The target was a TetR family transcriptional regulator from Mycobacterium. Its binding site lay mostly on helices, with a few loop residues, and mixed hydrophobic side chains with charged and polar ones.

Target sequence: MADLVAASGASIGSIYHHFGGKTELFLAMFEQMANAVDRRIEKTMREAGDGADPRRIFELHVRAYLAAMWENRRLARVLTSEDTPPGFEAARRGRMQAAFRHWMAVLELDRSVRGQLLRRVLVATIAESSLMVAECEDPDDVPAITDAAVEWIDRIIG

Starting binder, a nanobody (VHH): QVQLQESGGGLVQAGGSLRLSCAASGRTYSINIMGWYRQAPGKERELVATITLGGRANYADSVRGRFTIARDNAKNTVYLQMNSLNPEDTAVYYCNAKAWYFARGEEEDYWGQGTQVTVSS

In silico complex, binder last:
Amino acid sequence: MADLVAASGASIGSIYHHFGGKTELFLAMFEQMANAVDRRIEKTMREAGDGADPRRIFELHVRAYLAAMWENRRLARVLTSEDTPPGFEAARRGRMQAAFRHWMAVLELDRSVRGQLLRRVLVATIAESSLMVAECEDPDDVPAITDAAVEWIDRIIG
Amino acid sequence: QVQLQESGGGLVQAGGSLRLSCAASGRTYSINIMGWYRQAPGKERELVATITLGGRANYADSVRGRFTIARDNAKNTVYLQMNSLNPEDTAVYYCNAKAWYFARGEEEDYWGQGTQVTVSS
Repeated sequence: MADLVAASGASIGSIYHHFGGKTELFLAMFEQMANAVDRRIEKTMREAGDGADPRRIFELHVRAYLAAMWENRRLARVLTSEDTPPGFEAARRGRMQAAFRHWMAVLELDRSVRGQLLRRVLVATIAESSLMVAECEDPDDVPAITDAAVEWIDRIIG
Repeated sequence: QVQLQESGGGLVQAGGSLRLSCAASGRTYSINIMGWYRQAPGKERELVATITLGGRANYADSVRGRFTIARDNAKNTVYLQMNSLNPEDTAVYYCNAKAWYFARGEEEDYWGQGTQVTVSS
């Protein structure tokens, strides 16, 4: 919150009033982050060109998501902070998990209990990687985390 | 944005066949389902067939066994092979793509301009 107040030049009460409350502010900030993710996916997919296979399509989504988390890390830190409205953390996590599952649908993983576990492992891997990326102090750690996550995901899928 | 361009429509005699094509361009990376809908004059648009990125097809009961949907992911193109056509199949056929975006959290529909199929007796 202090960073948001400083960046806007407005009081905390004025910011809440403008957005209609703390919950509405956090929803607007989440929408801003989500739009940034979509823009980065578009850029990444456009630069990669057409005709990528399913594994490559999924990899590019993961790379784009982690890049967006780094590029927007101040916003990401606010959205994952301890000072969020009631229910926001569960809603944010649910949306992120839905997105990851949507992106991995291209892989057509089997529907057995083993495949269900695999999906959960992949979701956790992306989620934890994104938190590490958002907290990086050294920008050189970002590609190291990203490359490792992609490598491990690829090996886990087999 | 996704842009869809249909082709392959026309006039055909009952019992005949046509093959429709629909090429997607733009932000095709967001497309997970493509399909065909049709609309006869004065009627509501109705589903004909859909196909997922992995090739799983679904058909309306009225066309099952006569129509086949196929998808070429490398060309971002979907095809509808229509066999054993009858006059009730006469309609404008619309290509549909369902895309998913993180910011929306839900599917969005994109539509082509449509291609006329006319089946004469």

Residues were numbered sequentially along each chain, not by an antibody scheme. All structures and outcomes came from computational predictions of the interface, not from measurement. Each design was made from, and compared with, the best so far, called the baseline.

In the starting model, binder R27 and Y29 of CDR1 met target E42. In CDR3, binder W100, F102 and A103 lay against the helical surface around target A34, D38 and A99.

The first design combined G54→R, Y101→F and F102→H, and predicted binding was much weaker. Binder F102 had nestled among target F30, A34, V37, M96, A99 and W103, whereas the other mutated residues made little or no contact. The variant could not be placed reliably. Polar histidine plausibly suited this hydrophobic patch poorly, although its effect was not isolated.

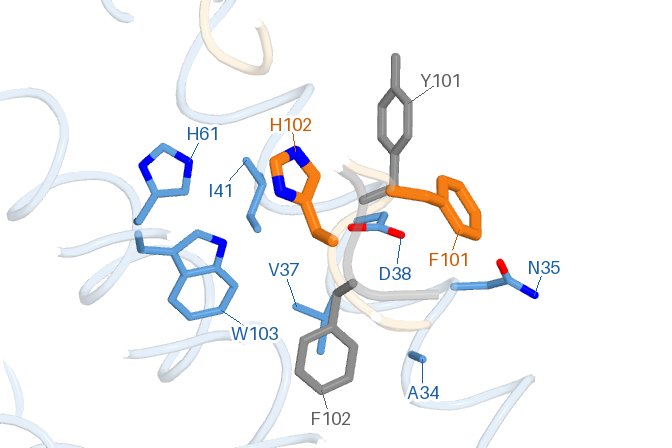
F102→H and Y101→F laid onto the baseline pose (old side chains gray, new orange), with target residues including A34, V37, D38 and W103 in blue. Throughout, dashed lines are the polar contacts of just the one model drawn; some don't hold up in repeat predictions, and the text doesn't count them.

Together, R27→S, T28→D and G105→E were expected to reduce affinity greatly. No dependable complex emerged. Serine could not keep the salt bridge from binder R27 to target E42, and the added acids may have been unwelcome at a site already carrying target D38 and E42.

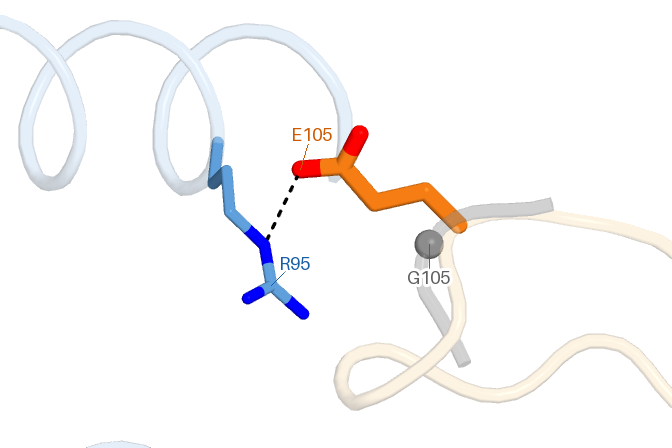
G105→E beside target R95.

With Y101→A and A103→P, predicted binding was far weaker. Binder A103 had rested on target A34 and N35, its backbone hydrogen-bonded to target D38. Proline lacks an amide hydrogen and restricts the backbone, which might explain the uncertain placement, though removing the tyrosine could also have contributed.

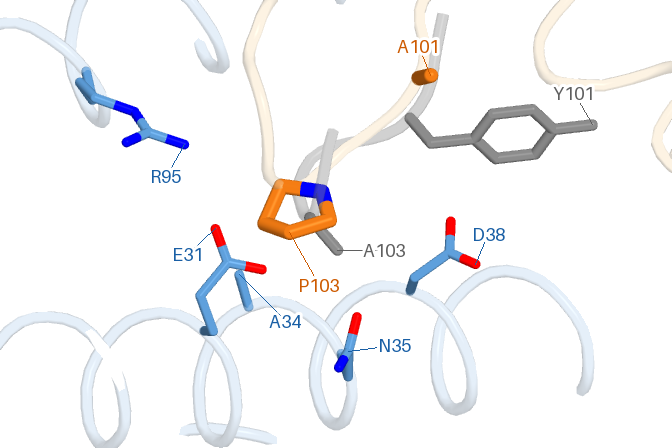
A103→P and Y101→A near target A34, N35 and D38.

The combination N32→I, G54→D and W100→Q was expected to reduce affinity sharply. The bound arrangement was unresolved. Of the replaced residues, only binder W100 had made substantial contact, against target A99 and H102, so losing its aromatic surface was one possible cause.

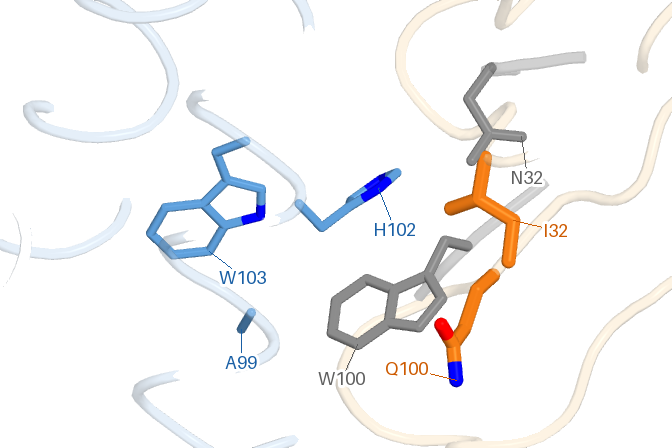
W100→Q and N32→I with target A99, H102 and W103.

Predicted binding was weaker after G54→R, R56→D and A103→N. Neither CDR2 residue had steadily touched the target, while binder A103 had sat against target A34 and N35. Asparagine may have crowded that spot, but there was no trustworthy structure to show it.

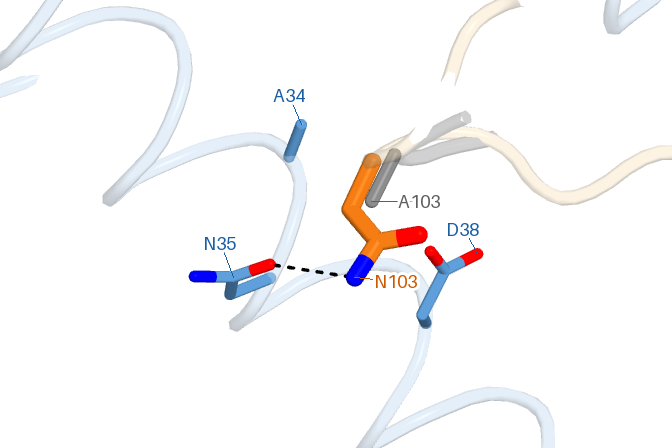
A103→N with target A34, N35 and D38.

Y29→V with Y101→R left predicted binding about the same, and neither was kept. Binder V29 retained the tyrosine's contacts with target E42 and M45, suggesting that a ring was not essential there. Binder R101 only grazed target N35 and D38, remaining peripheral like Y101.

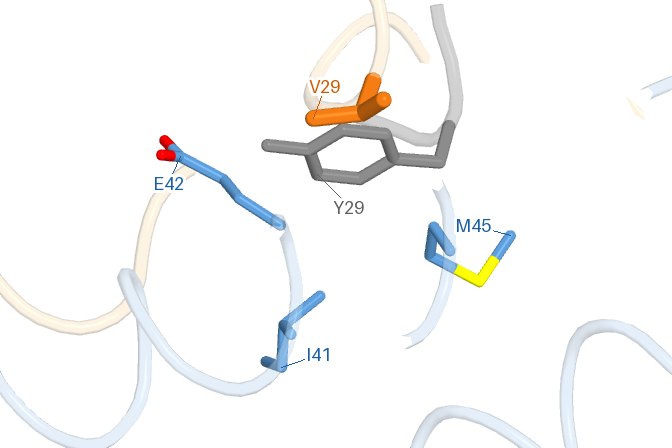
Y29→V with target I41, E42 and M45.

A design carrying R27→Y, Y101→E and A103→I had much weaker predicted binding. It gave no credible bound model. Possible reasons were the lost salt bridge to target E42, a new negative charge near target D38, and branched bulk against target A34 and N35.

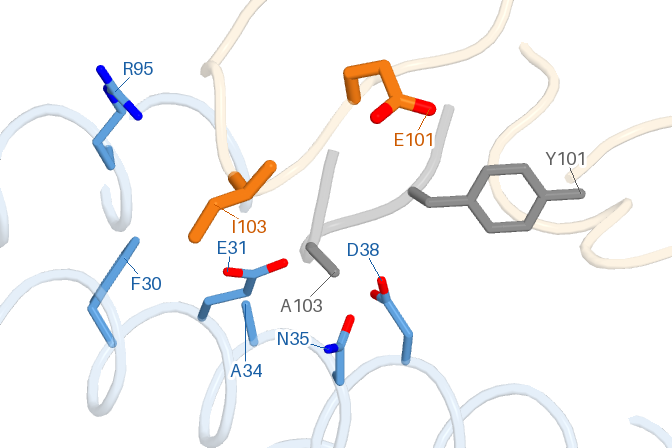
A103→I and Y101→E near target A34, N35, D38 and R95.

The single mutation A103→S was expected to enhance affinity, and this design became the baseline. Binder S103 preserved alanine's contacts with target A34 and N35 and the backbone hydrogen bond to target D38, while its side chain added a hydrogen bond to D38. The hydroxyl apparently gave the carboxylate a partner at little cost in space.

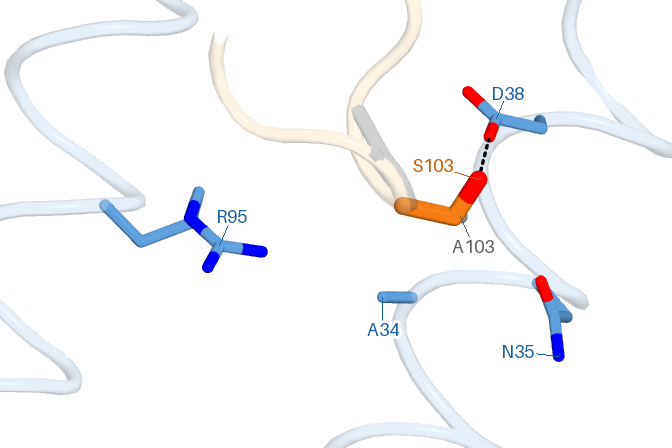
A103→S with target A34, N35, D38 and R95.

G105→T made no appreciable difference to predicted binding and was not retained. Like glycine, threonine merely brushed target R95. Elsewhere, a baseline contact between binder W100 and target A98 disappeared without evident cost.

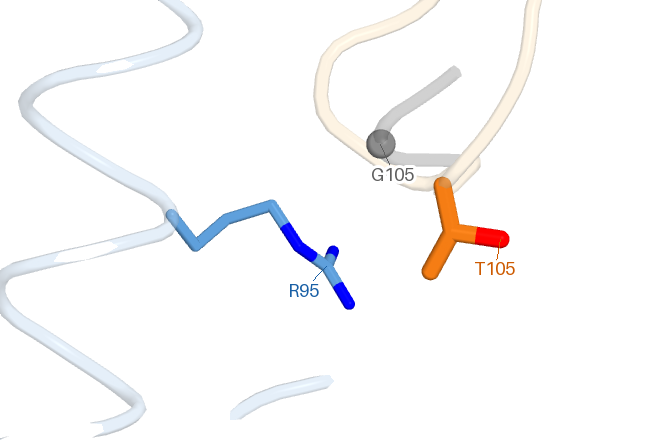
G105→T beside target R95.

On its own, Y101→G was expected to reduce affinity. Both residues made only marginal contact with target D38, so local contacts did not explain the result. Binder framework residue A74 lost its contact with target D50, perhaps because a more flexible CDR3 shifted how the nanobody sat.

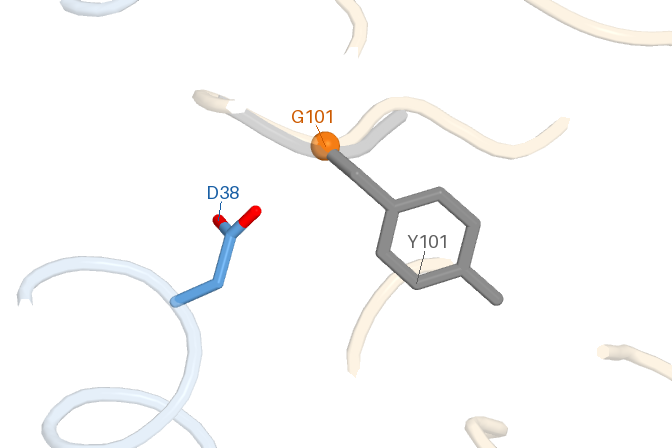
Y101→G beside target D38.

Y29→N, L53→I and G105→S together gave weaker predicted binding. Binder Y29 had lain against target I41 and E42 in this baseline, whereas N29 met target E42 and R46. The other mutated positions kept their partners. Binder R27 gained a salt bridge and S30 a hydrogen bond to target E42, and binder Y101 settled against target D38. Losing hydrophobic contact with target I41 may have outweighed these gains.

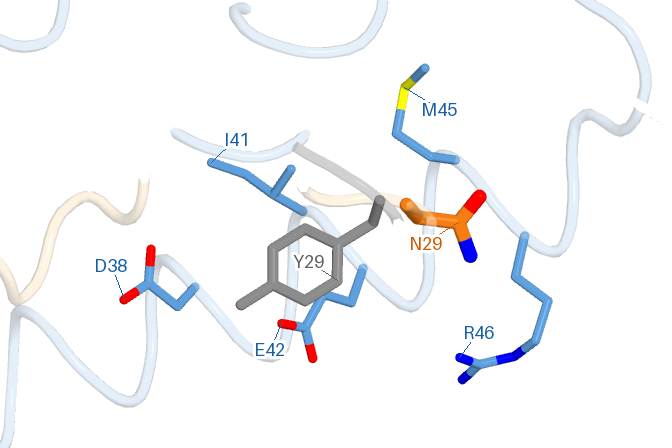
Y29→N with target I41, E42, M45 and R46.

Introducing G54→N, F102→P and R104→Q was expected to reduce affinity severely. The nanobody's position became uncertain. Binder G54 and R104 had only skimmed the target, but F102 had filled the hydrophobic patch and made backbone hydrogen bonds to target D38 and R95. Proline could have disturbed both roles.

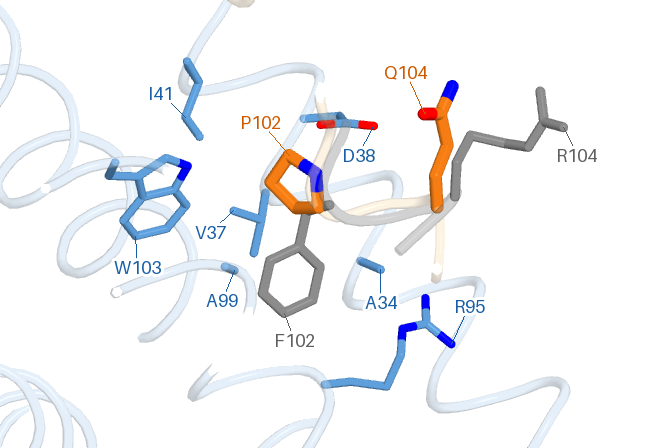
F102→P and R104→Q with target V37, D38, R95 and W103.

Predicted binding was far weaker with L53→F, R56→H and S103→I. In the baseline, binder L53 contacted target I57, and binder R56 contacted target E108. No reliable complex showed what became of these contacts, but isoleucine could not replace serine's side-chain hydrogen bond to target D38.

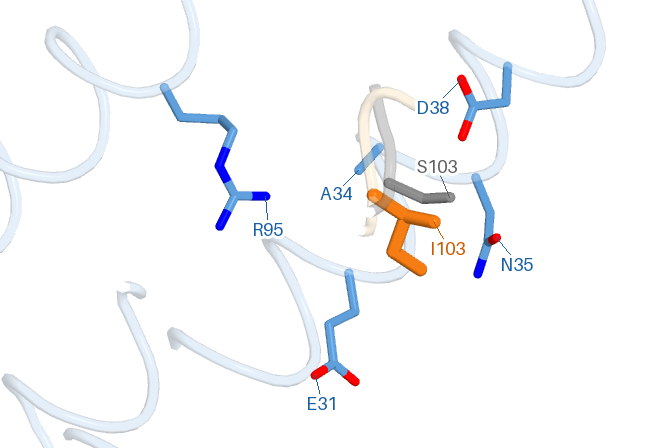
S103→I near target A34, N35 and D38.

The pair T52→S and G105→L was expected to reduce affinity. Binder position 52 remained in faint contact with target E108, while L105 pressed against target R95, which glycine had hardly reached. However, binder Y29, W100 and F102 lost packing against target I41, A98 and R95, respectively. Leucine may have gained its contact by displacing more useful ones.

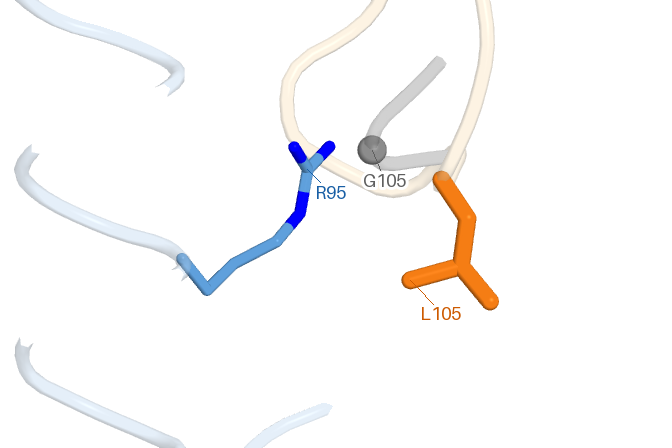
G105→L beside target R95.

Combining Y29→F with Y101→G made predicted binding much weaker. No convincing arrangement was found, leaving the fate of binder Y29's contacts with target I41 and E42 unknown. Y101→G had already been unfavorable alone, so the decline could not be assigned simply to phenylalanine.

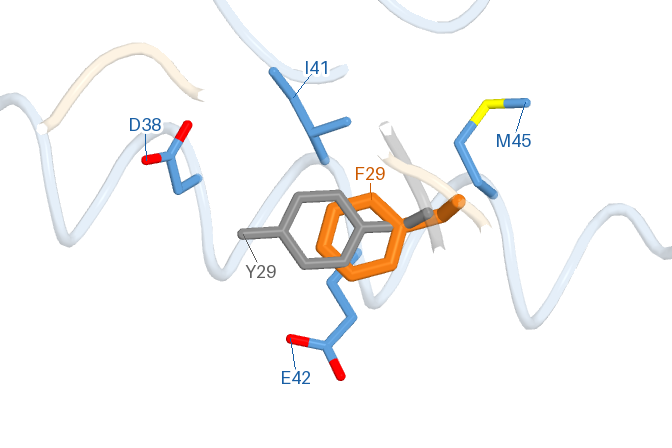
Y29→F with target D38, I41, E42 and M45.

With Y29→F, W100→Y and E107→P, predicted binding was stronger, and all three joined S103 in the baseline. Binder F29 kept target I41 and E42 as partners and also reached M45. Binder Y100 held target A99 and H102 but gave up A98. Binder P107 lay against target H102, whereas glutamate had made no steady contact. Broader nonpolar contact and a stiffer CDR3 were plausible benefits, although no mutation could be credited individually.

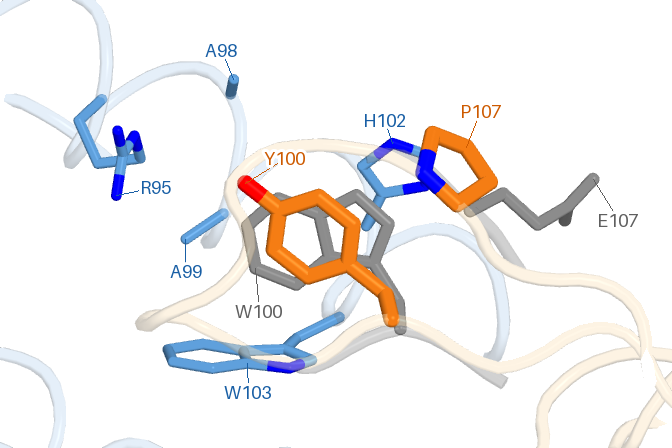
W100→Y and E107→P with target A98, A99 and H102.

L53→V and G54→A were jointly expected to enhance affinity, and both were carried forward. Binder V53 stayed against target V106 but no longer reached I57. Binder A54 lightly touched target E108 as well as target P54 and V106, which glycine had also grazed. Elsewhere, binder S103 gained a backbone hydrogen bond to target R95, suggesting that reshaping CDR2 let CDR3 seat better.

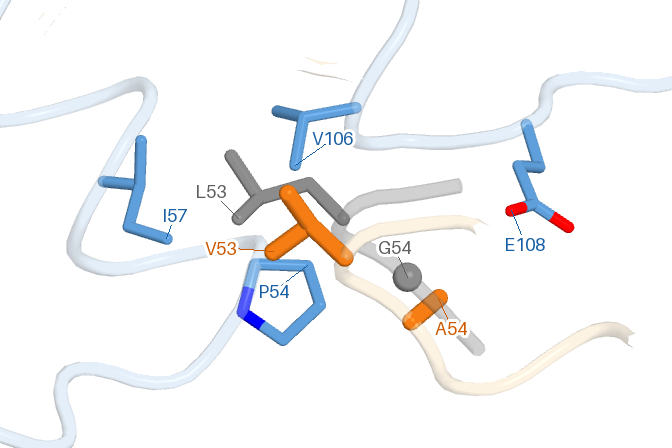
L53→V and G54→A with target P54, I57, V106 and E108.

F102→K alone made predicted binding far weaker, and the baseline stood. The ring had contacted target F30, A34, V37, R95, M96 and A99, and the lysine variant could not be positioned with confidence. A charged side chain was probably costly to bury in this largely hydrophobic patch, especially near target R95.

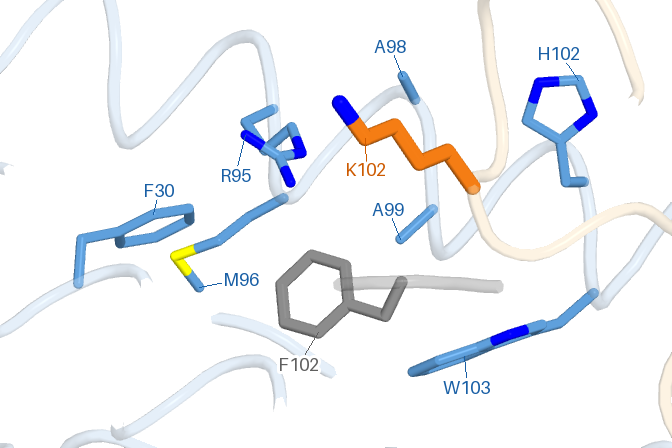
F102→K laid onto the baseline pose, with target F30, R95, M96, A99 and W103.

The best design overall carried Y29→F, L53→V, G54→A, W100→Y, A103→S and E107→P. Its predicted binding was much stronger than that of the starting nanobody, and its interface was modelled with moderate confidence.

Final sequence: QVQLQESGGGLVQAGGSLRLSCAASGRTFSINIMGWYRQAPGKERELVATITVAGRANYADSVRGRFTIARDNAKNTVYLQMNSLNPEDTAVYYCNAKAYYFSRGEPEDYWGQGTQVTVSS

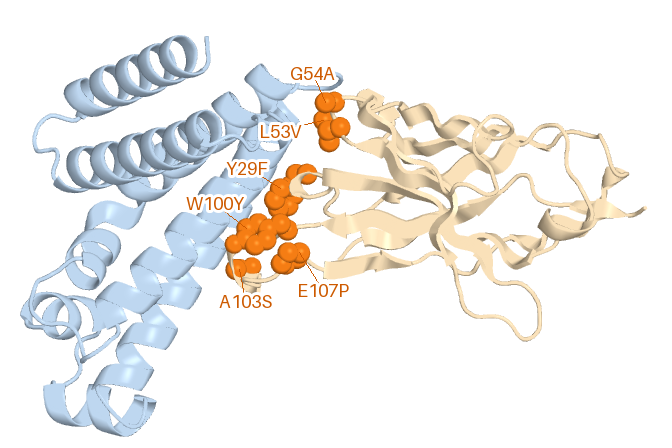
The final complex, with the target pale blue, the binder pale orange and side chains that differ from the start as orange spheres.

For this target, the predictions favored a CDR3 anchored by binder F102 in the hydrophobic patch, with backbone hydrogen bonds to target D38 and R95. Beside it they favored a small hydrogen-bonding residue, binder S103, which bonded to target N35 and D38 in the final model. An aromatic residue at binder position 100 and proline at 107 covered target H102, although their mutations were tested only in combination.

Around this core, the favored design placed a hydrophobic side chain at binder position 29 against target I41 and M45, and compact nonpolar residues at binder positions 53 and 54 near target V106. Binder R27 and R56 formed salt bridges with target E42 and E108, respectively, and binder T52 hydrogen-bonded to E108.

The clearest changes to avoid in the binder were lysine at 102 and glycine at 101, each unfavorable alone. Histidine or proline at 102, proline, asparagine or isoleucine at 103, glutamine at 100, asparagine at 29 and leucine at 105 also accompanied weaker predicted binding, but only alongside other mutations.